# Changes to a nanobody against a DUF2314 protein

The target was a DUF2314 domain-containing protein from Agrilactobacillus.

Target sequence: MAYTLLNRTTLEKADHPSELQLATIDDKMTMVKLGFKAADGSLERMWVKVEAINGDQYRGKLINIPDRIEGLSEGDELNFTKDNIIAINNPQITYECKCADA

Starting nanobody, numbered sequentially rather than by an antibody scheme: QVQLVESGGGLVQPRGSLRLSCAASGFKRGILAVSWYRQAPGKEREMVSTIFGRLGSTNYSDSVKGRFTISRDNAKNTVYLHMNSLKPEDTAVYYCNALSRDGYPWGQGTQVTVSS

All structures and binding effects here were inferred by computation, not observed.

1. Swapping in leucine for the binder's Thr50, in CDR2, was predicted to leave binding about equal. Threonine had only grazed the target's Pro91, whereas leucine reached its Met31 and Lys49. The binder shifted, gaining some contacts but losing others, including its Tyr37 hydrogen bond to the target's Pro91 backbone. Gains and losses perhaps cancelled, and the starting design remained the incumbent.

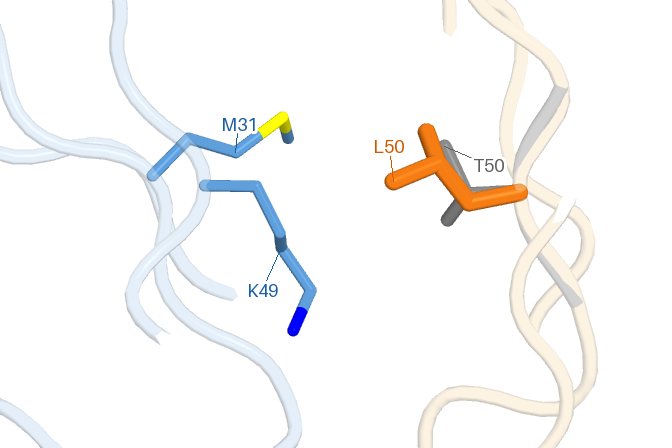
Leucine in place of Thr50 near target Met31 and Lys49, with the old binder laid onto the new pose (old side chain gray, new one orange, target residues blue). Dashes in these pictures mark polar contacts in a single prediction; the discussion ignores those that don't recur across predictions.

2. With lysine in place of Phe52, also in CDR2, the takeaway was that predicted binding deteriorated sharply. The phenyl ring had rested against the target's Met29, Met31 and Lys49, and the mutant could not be placed reliably. A positive charge presumably suited neither the greasy methionines nor the neighbouring lysine.

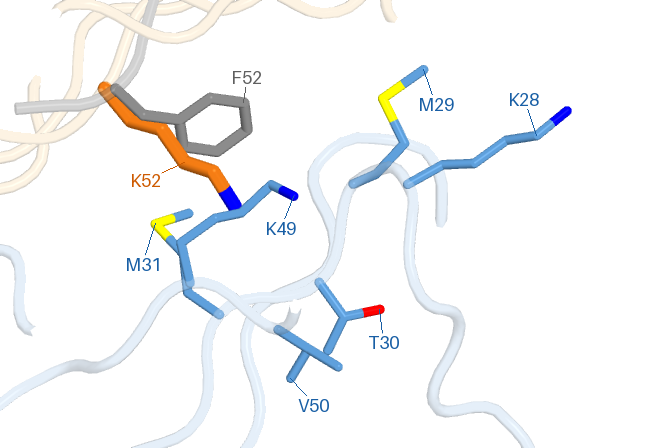
Lysine in place of Phe52, laid onto the earlier pose, near target Met29, Met31 and Lys49.

3. Computed binding strength with asparagine in place of Thr50 and isoleucine in place of Arg54 seemed far lower than the incumbent's. Arg54, in CDR2, had touched the target's Ile65 and made a salt bridge and a backbone hydrogen bond with its Glu74. No dependable pose emerged, and the blame could not be assigned to either change.

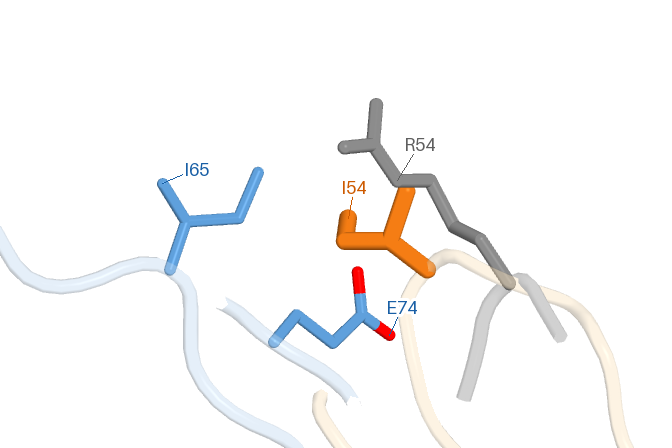
Isoleucine in place of Arg54, with target Ile65 and Glu74.

4. The binder bearing phenylalanine in place of Leu99, in CDR3, was predicted to engage the target far more tightly, and it became the incumbent. Leucine had lain against the target's Met31 and Trp47. The ring kept both and also reached Asn89 and Ala102, which suggested that it filled this largely nonpolar patch more completely. The gain came even though the binder's Arg101 lost its salt bridge to the target's Asp67.

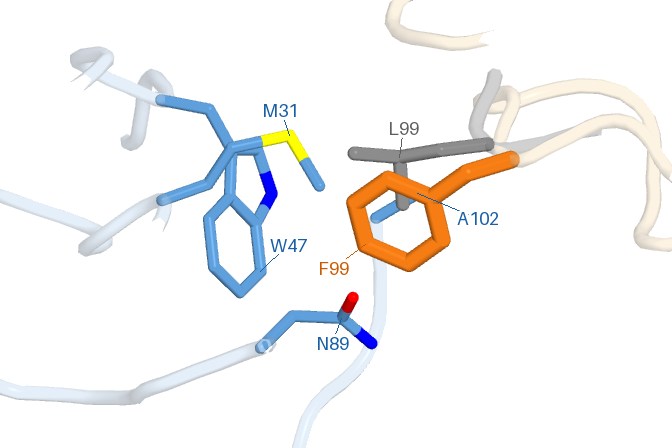
Phenylalanine in place of Leu99, among target Met31, Trp47, Asn89 and Ala102.

5. For predicted binding, isoleucine in place of Leu55 was inconsequential, and it was not kept. This CDR2 side chain went from brushing the target's Glu74 and Gly75 to leaning on its Lys61. The binder's Arg54 lost its salt bridge to Glu74, so that charge pair was probably dispensable.

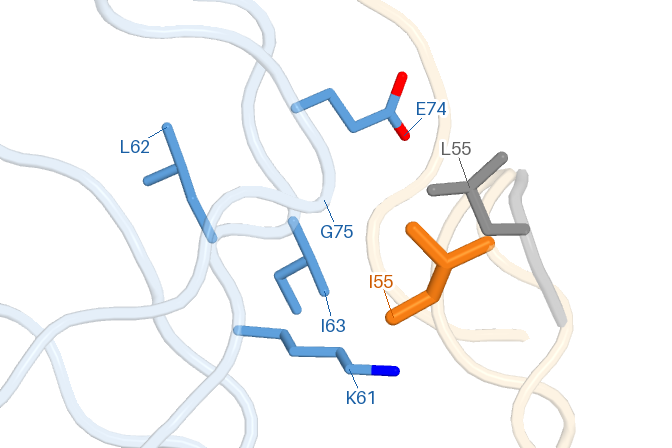
Isoleucine in place of Leu55, near target Lys61, Glu74 and Gly75.

6. With methionine in place of Thr50, the modelled binder appeared to bind far less tightly. Where threonine had scarcely met the target's Pro91, methionine pressed against both Pro91 and Met29. The added nonpolar contact looked reasonable and did not explain the loss.

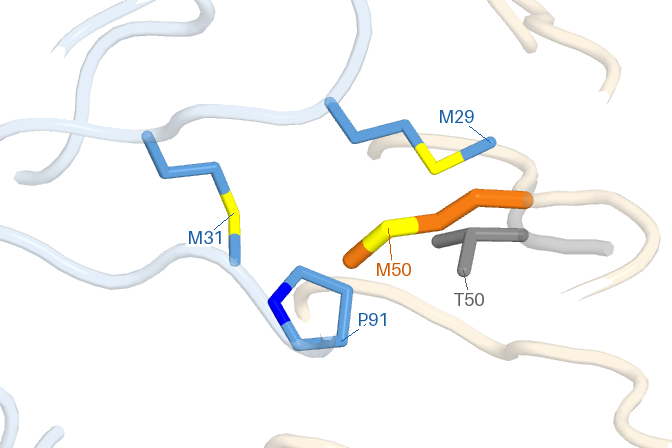
Methionine in place of Thr50, with target Met29, Met31 and Pro91.

7. Swapping in tyrosine for Thr50 was expected to leave a much weaker binder. No trustworthy arrangement of the complex was found. A large, rigid ring may have been too much for the space beside the target's Pro91, which threonine had touched so lightly.

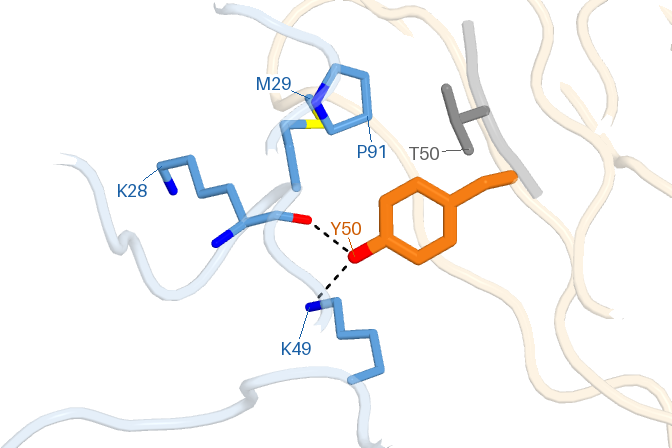
Tyrosine in place of Thr50, near target Met29, Lys49 and Pro91.

8. With methionines in place of both Leu32 and Tyr104, the takeaway was that predicted binding improved, and this mutant became the incumbent. In CDR1, Met32 met the same target residues as leucine had: Trp47, Ile63, Asn64 and Ala102. In CDR3, Met104 gave up tyrosine's hydrogen bond to the target's Ala102 backbone and only skimmed that residue. These contacts did not account for the gain, and neither change could be credited alone.

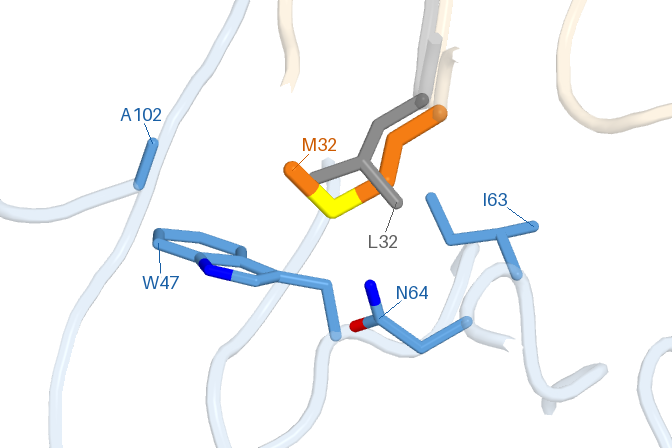
Methionine in place of Leu32, beside target Trp47, Ile63, Asn64 and Ala102.

9. Predicted binding strength with lysine in place of Arg54 and alanine in place of Asn59 seemed level with the incumbent's, and neither change was kept. Lysine still lay against the target's Glu74, though without the backbone hydrogen bond. Alanine, also in CDR2, kept contact with the target's Met29 but lost asparagine's hold on Lys28, including a hydrogen bond to its backbone. Neither bond, it appeared, was essential.

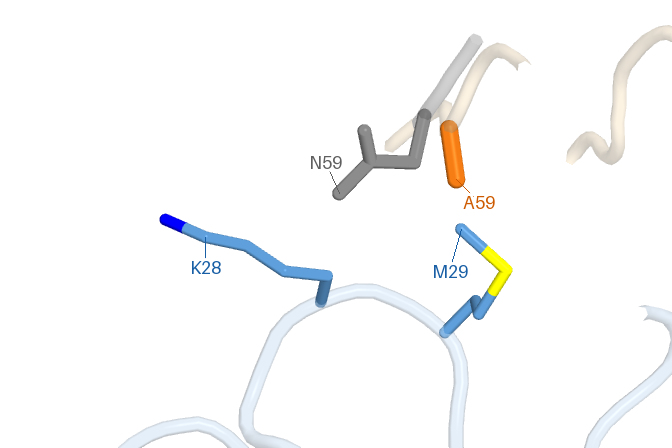
Alanine in place of Asn59, with target Lys28 and Met29.

10. The binder bearing isoleucine in place of Leu55, now alongside Met32, Phe99 and Met104, was computed to engage the target about as tightly as the incumbent. Isoleucine traded leucine's faint touch on the target's Glu74 and Gly75 for contact with Lys49, Lys61 and Ile63. Touching more of the surface brought no evident benefit, and leucine stayed.

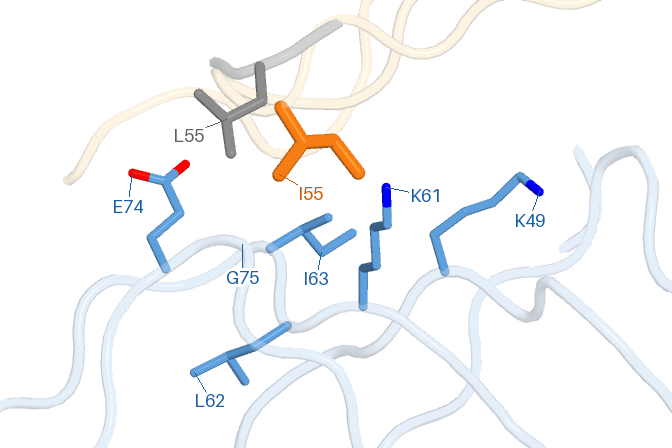
Isoleucine in place of Leu55, near target Lys49, Lys61 and Ile63.

11. For predicted binding, leucine in place of Thr50 together with asparagine in place of Ser57 was very harmful. Leucine left the target's Pro91 for Met29, Met31 and Lys49. Asparagine, in CDR2, hydrogen-bonded to the target's Lys61, where serine had just brushed Lys49 and Glu51. The binder moved, gaining framework contacts while its Met32 lost the target's Asn64 and Ala102 and its Ala33 lost Met31. That loosening of CDR1 may have been the cost. Leucine alone had been tolerated, but in the starting design, so asparagine could not be singled out.

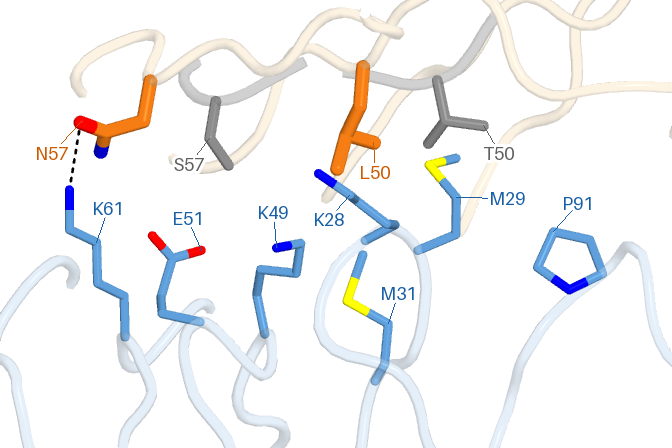
Leucine in place of Thr50 and asparagine in place of Ser57, with target Met29, Met31, Lys49, Lys61 and Pro91.

12. With glutamate in place of Ser57, the modelled binder appeared to bind about as tightly, and the incumbent stood. Glutamate turned serine's slight contact into a salt bridge with the target's Lys49, but also came close to the target's negatively charged Glu51. Repulsion plausibly offset the attraction.

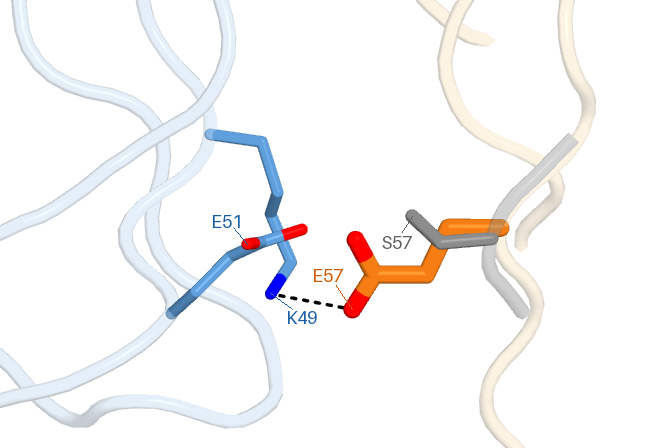
Glutamate in place of Ser57, with target Lys49 and Glu51.

13. Swapping in leucine for Asn59 and arginine for Phe99 was predicted to leave a far weaker binder. The mutant had no reliable placement on the target. Putting a charge where the phenyl ring had met the target's Met31 and Trp47 was a likely cause, although leucine, which could not repeat asparagine's hydrogen bond to the target's Lys28, may have contributed.

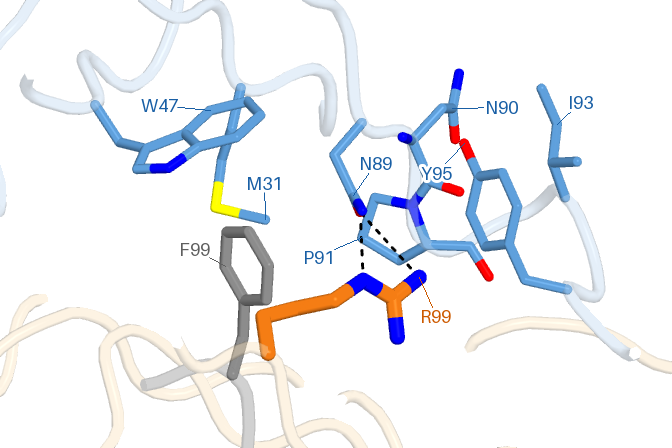
Arginine in place of Phe99, near target Met31, Trp47, Asn89 and Pro91.

14. With histidine alone in place of Phe99, the takeaway was that computed binding deteriorated greatly. Histidine hydrogen-bonded to the target's Asn89 and touched Pro91, but abandoned Met31, Trp47 and Ala102. The binder's Met32 also lost the target's Asn64 and Ala102. A ring was apparently not enough: the smaller, polar one left the patch that both leucine and phenylalanine had covered.

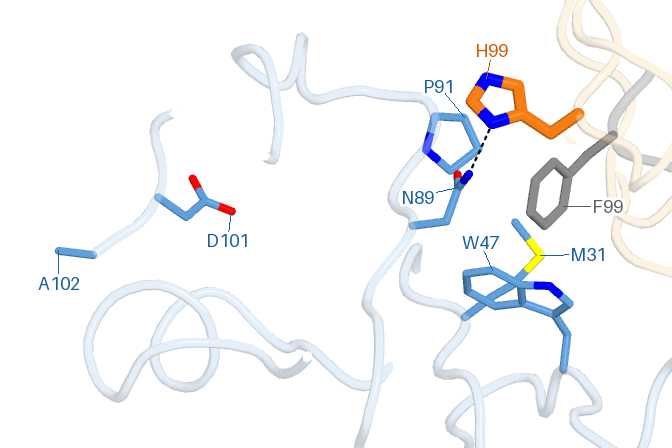
Histidine in place of Phe99, with target Met31, Trp47, Asn89 and Pro91.

15. Predicted binding strength with tyrosine in place of Arg54 and serine in place of Arg101 seemed lower than the incumbent's. Tyrosine lay along the target's Glu74 and Gly75 without the backbone hydrogen bond. In CDR3, serine bonded to the target's Asn64, whereas arginine had bonded to the backbone of its Arg45. The binder's Met32 again lost Asn64 and Ala102, and its Thr50 lost Pro91. The decline could not be pinned on either change.

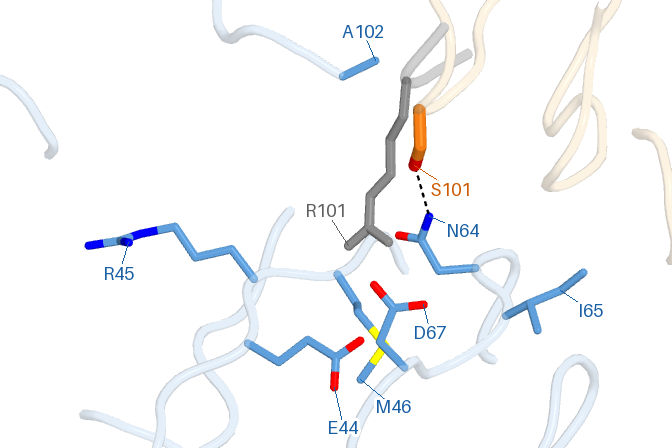
Serine in place of Arg101, near target Arg45, Asn64 and Asp67.

16. The binder bearing histidine in place of Met32 was expected to engage the target about as tightly as the incumbent, which was retained. Histidine stayed against the target's Trp47 and hydrogen-bonded to Asn64, while giving up Ile63 and Ala102. The polar bond may have made up for the lost nonpolar contact.

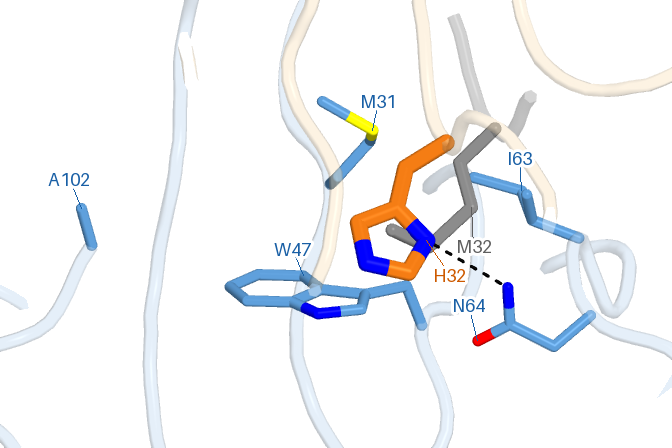
Histidine in place of Met32, with target Trp47, Ile63, Asn64 and Ala102.

The best design overall was mutant 8, carrying phenylalanine in place of Leu99 and methionines in place of Leu32 and Tyr104. It had a confidently modelled interface and was predicted to bind far better than the start.

Final sequence: QVQLVESGGGLVQPRGSLRLSCAASGFKRGIMAVSWYRQAPGKEREMVSTIFGRLGSTNYSDSVKGRFTISRDNAKNTVYLHMNSLKPEDTAVYYCNAFSRDGMPWGQGTQVTVSS

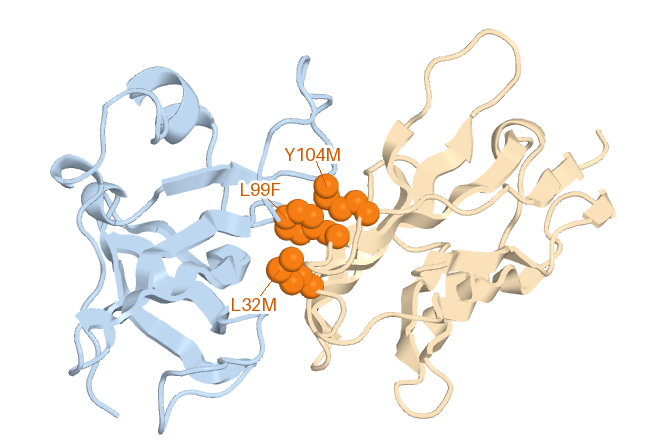
The whole final complex, with the target pale blue, the binder pale orange and the side chains that differ from the start as orange spheres.

What the predictions favored, above all, was nonpolar cover for the target's Met29, Met31 and Trp47. Phenylalanine served best at binder position 99 and also suited position 52. Position 32 accepted leucine, methionine or histidine, each against the target's Trp47. Position 50 was safest as a small threonine beside the target's Pro91, which the framework's Tyr37 and Met47 also held. Arg101 seemed worth keeping, though it was never changed alone.

Binder positions 54, 55, 57 and 59 tolerated some changes, but a new salt bridge or extra contact there brought no predicted gain. The things to avoid were lysine at 52, polar or charged side chains at 99, and methionine or tyrosine at 50.